User: A phenylalanine sits one residue from the end of my target, a BFN domain-containing protein from Actinomycetota. How does my minibinder meet it?

Target: MIEMKIINVQEVLPTNVPVVILQEESGNRLLPIFIGRPEATAIGLSLANQDPPRPMTHDLLATIVELLGFKVERIEITELREKTFFADIYFRGPNGVEVVSSRPSDALAIAVRTGATIYADEGVMDQASYLAEEEDTLSETQIDDFRDFLDSVNPDDFA

Starting binder: SENPEFARMKAIIDRLEERDGDDDDDDVDEAIEMMIRYVRFWLRILEINDDFPPSEETKRMVEEAKRAYRELLRRLERIRRRRRQ

Predicted structure:
């Protein structure tokens, strides 16, 4: 298992499909996962430290887990099978560890709220990751700066 | 409908294709390089996950995005070659 961090949640233009981007904590591999918009919003709000006016579903789930005496210990992105990523959520409870199968999007939304460590299987990384290259790779800040640039310019200035 | 930011990038490229390639404008050349890096970044992401979208609709959206970015990259590289003479 390889420890991962969420770098960003982005929308891929022109169709605005949401993608969460994970990176190895101790390496340069990136794991992009296409996700649904509700889950992208849930992850994005938490990453931006924005509290919604009412608890969202993943906030409520984290609260219920805690009320039942469990802690979210970790999540693992375990398998890429038939074009679908699979994840497991590990809950530490009074009688040991319980494991629940989940979509990566839900598991990641829970992880950002609870501080649970995120892991990816080596086989998943071999199939679906790519190596970030310094010369050909934009940072998350550079992506946002470029999008701000596009919003600010008049194409006629390049005529 | 098309994303406004993407439409702006296309419009910039349209203007650059009309522009005289003999000028020496570092700001224009920097913008071209920024667009190439941006387009290459997203193409790399889209290609890695080509076969594993969450739905048929998402798969179609990914394929459309790949096609659009490949076209823009070809146009940008042609513009850059022309300006380098």
């Amino acid at each position: 298992m390889i420890e991962m961090k969420i770098i960003n949640v982005q929308e891929v233009l022109p169709t605005n499909v949401p993608v969460v981007i994970l990176q190895e904590e101790s390496g340069n591999r990136l794991l992009p996962i296409f996700i649904g918009r509700p889950e992208a919003t849930a992850i994005g709000l938490s990453l931006a430290n924005q509290d919604p006016p009412r608890p969202m579903t993943h906030d409520l789930l984290a609260t219920i887990v805690e009320l039942l005496g469990f802690k979210v210990e970790r999540i693992e992105i375990t398998e890429l099978r038939e074009k679908t990523f699979f994840a497991d959520i590990y809950f530490r409870g009074p009688n040991g560890v319980e494991v629940v199968s989940s979509r990566p999007s839900d598991a990641l939304a829970i992880a950002v709220r609870t501080g649970a460590t995120i892991y990816a299987d080596e086989g998943v990384m071999d199939q679906a990751s790519y190596l970030a290259e310094e010369e050909d790779t934009l940072s998350e800040t550079q992506i946002d700066d470029f999008r701000d640039f596009l919003d600010s310019v008049n194409p006629d200035d390049f005529a | 409908s098309e994303n406004p930011e993407f439409a702006r990038m296309k419009a910039i490229i349209d203007r650059l294709e009309e522009r005289d390639g003999d000028d020496d404008d570092d700001d224009v050349d920097e913008a071209i390089e920024m667009m190439i890096r941006y387009v290459r970044f997203w193409l790399r992401i889209l290609e890695i996950n080509d076969d594993f979208p969450p739905s048929e609709e998402t798969k179609r959206m990914v394929e459309e995005a790949k096609r659009a970015y490949r076209e823009l990259l070809r146009r940008l590289e042609r513009i850059r070659r022309r300006r380098r003479q």

Model: That residue, F158, lies against the binder's first two helices. Helix 2 also covers the target's L138, F146 and a patch of strands, while helix 3 meets the target loop from L13 to T15. All structures and binding effects here are computed predictions, not measurements.

User: The binder's E5, in helix 1, touches target R147 and D151. What does E5Q do?

Model: This candidate ranks far higher and becomes the incumbent, the design that further substitutions build on. Q5 hydrogen-bonds to the target's D151 and R147 backbone and touches L150. It probably helps by replacing repulsion between two acids with hydrogen bonding.

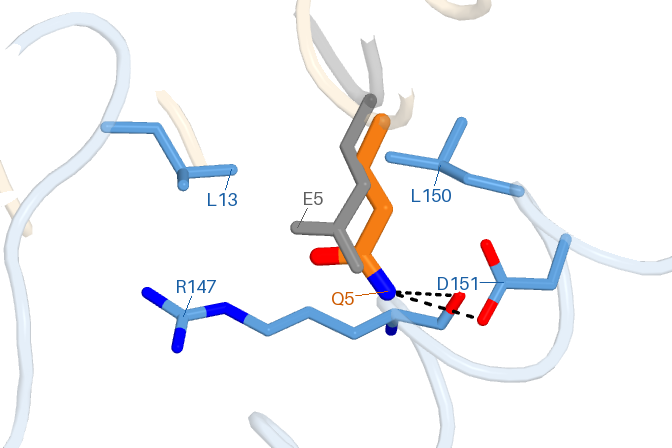
E5Q beside target L13, R147, L150 and D151, with the old side chain gray, the new one orange and target residues blue. The close-ups each come from a single predicted structure, whose polar contacts are dashed; the description keeps to bonds found in a majority of the models.

User: E64, in helix 3, rests on target T15. What about E64T?

Model: It is predicted to be harmless but no better, so the incumbent stays. Threonine still meets T15, suggesting that this contact needs no charge.

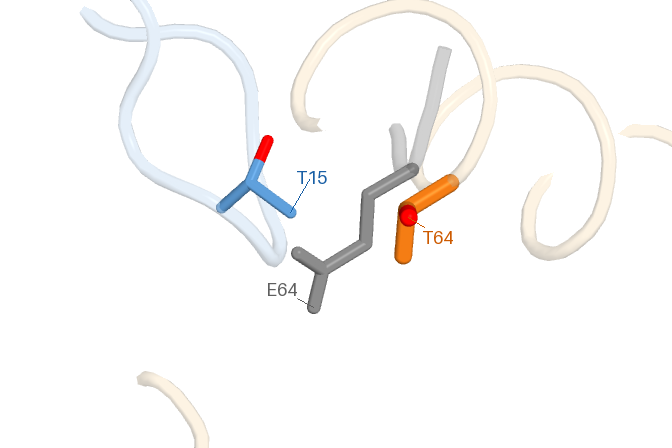
E64T beside target T15.

User: And Q5N, shortening the amide that bonds to target R147 and D151?

Model: It ranks far lower and is dropped. No reliable bound arrangement emerges, so contacts cannot explain the result. Perhaps removing the charge is insufficient without glutamine's reach.

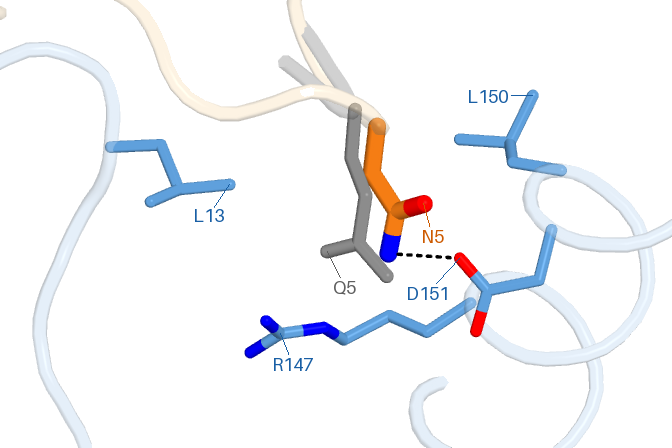
Q5N with target L13, R147, L150 and D151.

User: A11, in helix 1, touches target P155. How does A11G fare?

Model: It is expected to hurt, so alanine stays. Glycine hardly reaches P155, and its flexibility may also loosen the helix.

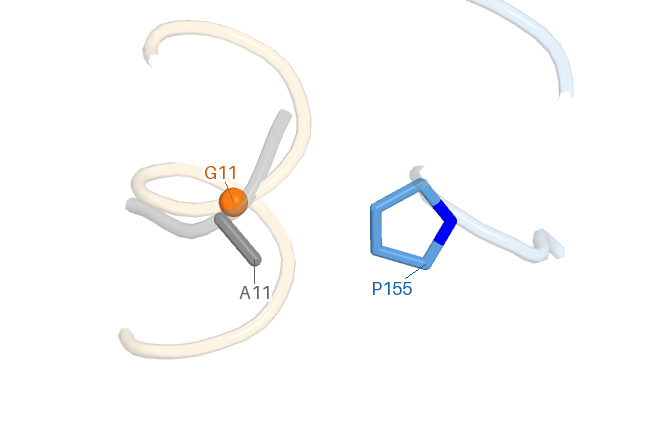
A11G beside target P155.

User: P54, in a binder loop, lies against target F34. What happens with P54G?

Model: The candidate ranks higher, making E5Q/P54G the incumbent. Glycine has no lasting target contact, but binder N49 now bonds to the F34 backbone, and binder P53 and Y69 meet target T84 and V12, respectively. A more flexible loop may let its neighbours settle better.

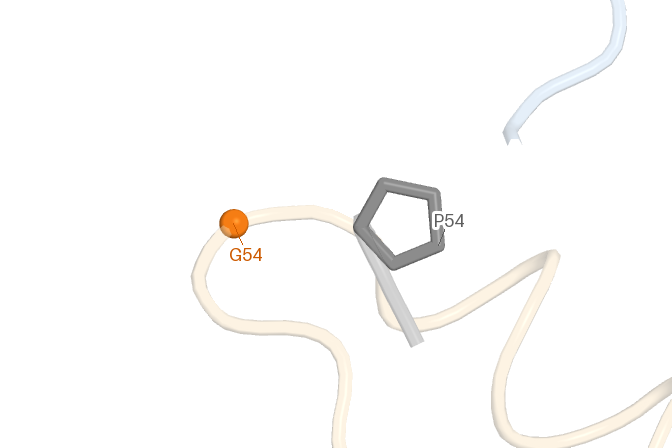
P54G, with the old binder overlaid on the new pose.

User: Y38, in helix 2, sits against target L138 and F146. What about Y38F?

Model: It is predicted to diminish binding and is set aside. Phenylalanine keeps both partners and adds target L13, I143 and R147, while binder I45 loses target F34. The hydroxyl may matter, though these contacts do not show why.

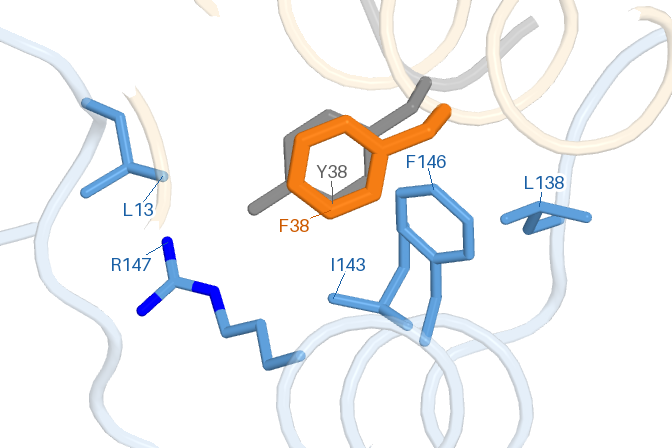
Y38F among target L13, L138, I143, F146 and R147.

User: Q5 still bonds to target R147 and D151. What does the reversal Q5E do in this incumbent?

Model: It ranks far lower, so glutamine remains. Glutamate touches R147 but loses the hydrogen bonds and puts negative charge back beside D151, supporting the repulsion explanation.

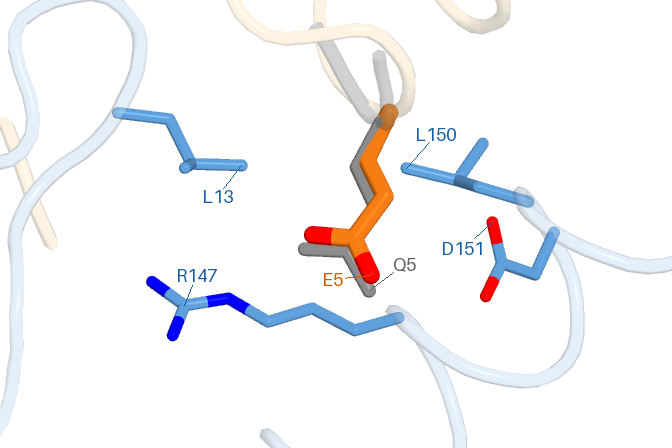
Q5E with target L13, R147, L150 and D151.

User: E47, in helix 2, only grazes target K83. How about E47R?

Model: This substitution is predicted to be harmful and is not kept. Arginine finds no stable partner, and binder N49 loses its contacts with target F34 and F85. A positive charge near K83 may be unfavorable.

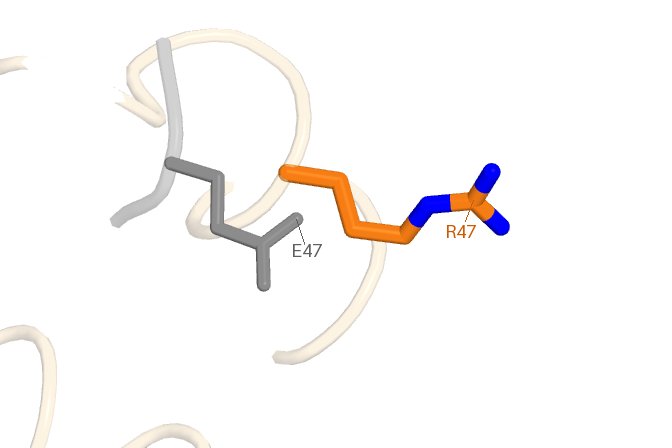
Close-up of E47R.

User: The binder's loop residue R19 bonds to the backbone of target F158 and A159. And R19H?

Model: It ranks about level, leaving the incumbent unchanged. Histidine touches A159 without those bonds, while binder V28 reaches F158. The bonds seem dispensable, or the new packing compensates.

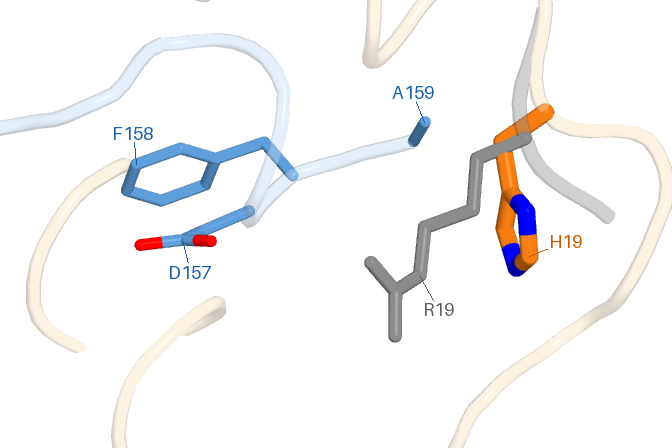
R19H near target D157, F158 and A159.

User: The binder's R37, in helix 2, touches target L138 and bonds to the T137 backbone. What of R37H?

Model: That candidate ranks lower, so arginine stays. Histidine retains the L138 contact but loses the hydrogen bond, probably because it is too short.

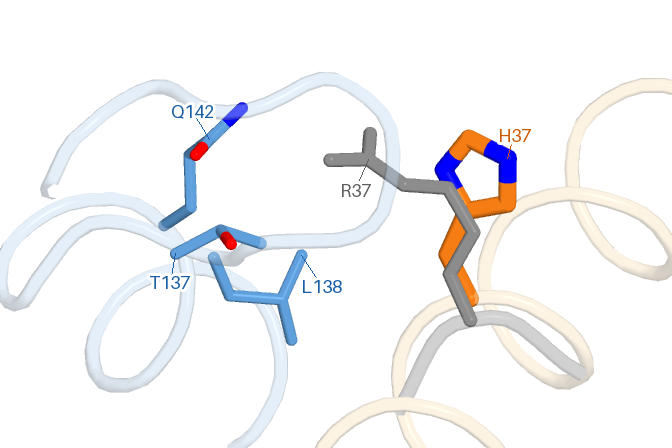
Binder R37H near target T137, L138 and Q142.

User: Back at Y38, against target L138 and F146, what does Y38W do?

Model: It is expected to hurt greatly and is discarded. Tryptophan adds target I143 and R147, but binder P53 and Y69 lose target T84 and V12. The bulkier ring may shift the binder at a cost elsewhere.

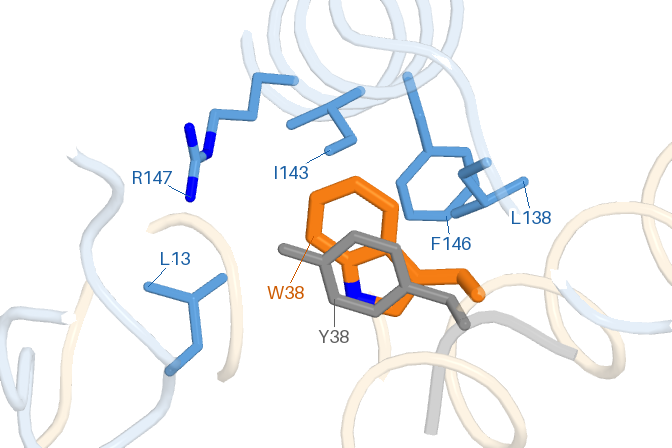
Y38W among target L13, L138, I143, F146 and R147.

User: R15, in helix 1, lies along target P155, F158 and A159 and forms a salt bridge with D156. What about R15F?

Model: The prediction is diminished binding, so R15 is retained. Phenylalanine touches the same residues but cannot pair with the charge on D156, which is the likely cost.

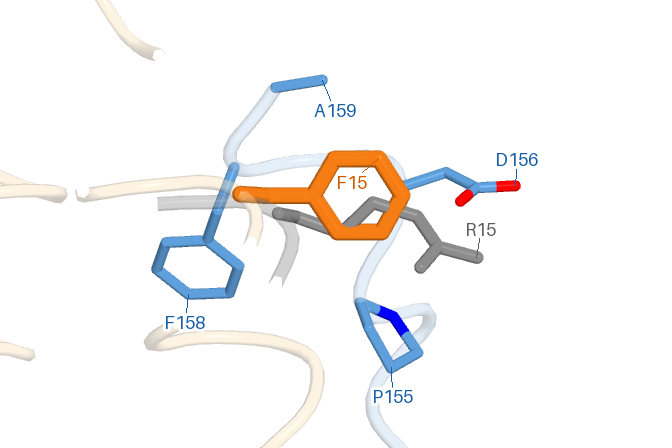
R15F beside target P155, D156, F158 and A159.

User: A31, in helix 2, touches target F158. How does A31V fare?

Model: It is predicted to boost binding and joins the incumbent. Valine reaches target F149 as well as F158, and binder I12 also gains F149. The larger nonpolar side chain plausibly fills space between the aromatic rings.

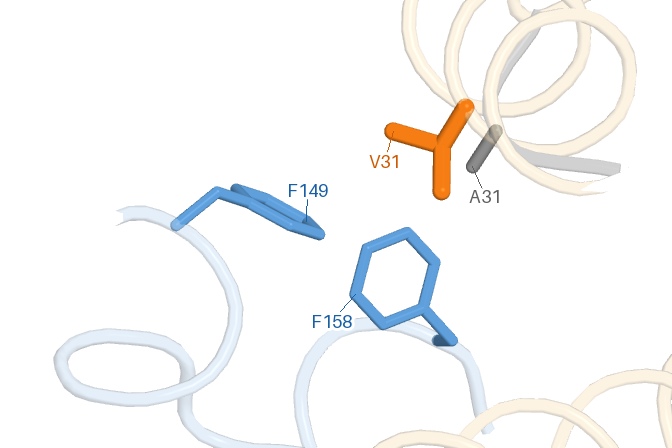
A31V beside target F149 and F158.

User: M61, in helix 3, contacts target T15 and V17, and its backbone bonds to T15. And M61E?

Model: It ranks lower, and methionine stays. Glutamate only brushes those residues, and the backbone bond disappears. A charged group probably suits the nonpolar V17 poorly.

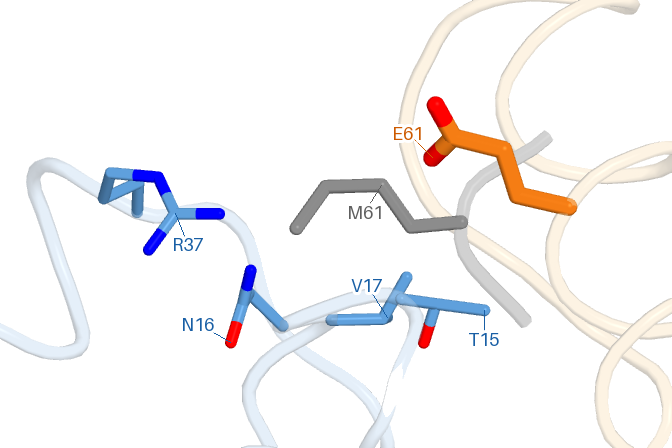
M61E near target T15, N16, V17 and R37.

User: With V31 in place, binder Y38 touches target L138, I143, F146 and R147. What does Y38F do now?

Model: Again it is expected to hurt and is dropped. The ring gains target L13 but loses I143. Since phenylalanine meets L13 in both backgrounds, the hydroxyl may help position the ring.

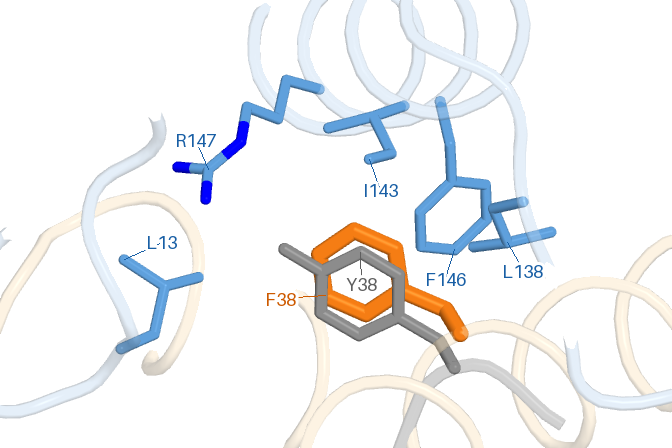
Y38F with target L13, L138, I143, F146 and R147.

User: And Y38E, at that same patch?

Model: This candidate ranks far lower, so tyrosine remains. Glutamate keeps only target F146, and binder Q5 loses some of its contacts too. Replacing a ring with a charge likely leaves this largely nonpolar patch poorly covered.

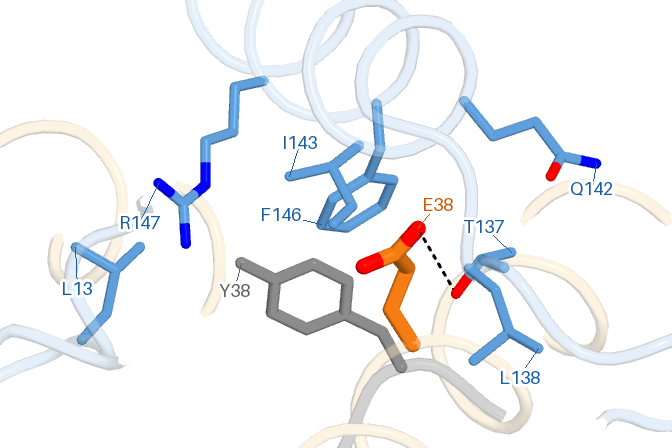
Y38E among target L13, T137, L138, Q142, I143, F146 and R147.

User: F41, in helix 2, rests on target Y130, T137 and L138. What about F41Y?

Model: The ranking is essentially unchanged, and the incumbent stands. Tyrosine keeps those partners, hydrogen-bonds to Y130 and reaches target I143. The new bond may merely repay the cost of taking the hydroxyl out of water.

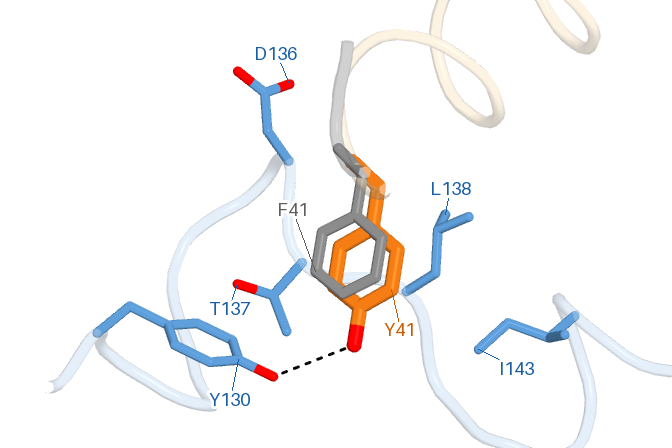
F41Y among target Y130, D136, T137, L138 and I143.

User: Which design comes out best overall?

Model: E5Q/A31V/P54G, which ranks far higher than the start and has a confidently predicted interface.

Final binder: SENPQFARMKAIIDRLEERDGDDDDDDVDEVIEMMIRYVRFWLRILEINDDFPGSEETKRMVEEAKRAYRELLRRLERIRRRRRQ

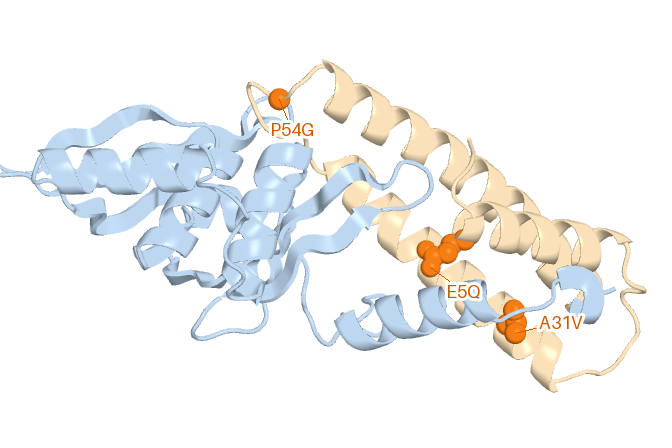
The final complex, with the target pale blue, the binder pale orange and the E5Q/A31V/P54G substitutions as orange spheres.

User: What does this target want from a binder?

Model: The predictions favor well-fitted nonpolar packing bordered by specific polar contacts. On the binder, that means valine at 31 against target F149 and F158, tyrosine at 38 over target L138, I143 and F146, alanine at 11 against target P155, and methionine at 61 beside target T15 and V17. Binder W42, I45 and L46 cover the target's strands, though no candidate tests them.

Among polar positions, they favor glutamine at 5 for target R147 and D151, arginine at 15 for target D156, and arginine at 37, within reach of the target's loop backbone. Glycine is preferred to proline at loop position 54, while positions 19, 41 and 64 tolerate the substitutions tried.

They disfavor glutamate at binder positions 5, 38 and 61, a shorter amide at 5, glycine at 11, phenylalanine at 15, histidine at 37 and arginine at 47. They also disfavor phenylalanine or tryptophan at 38, even when the new ring touches more of the target.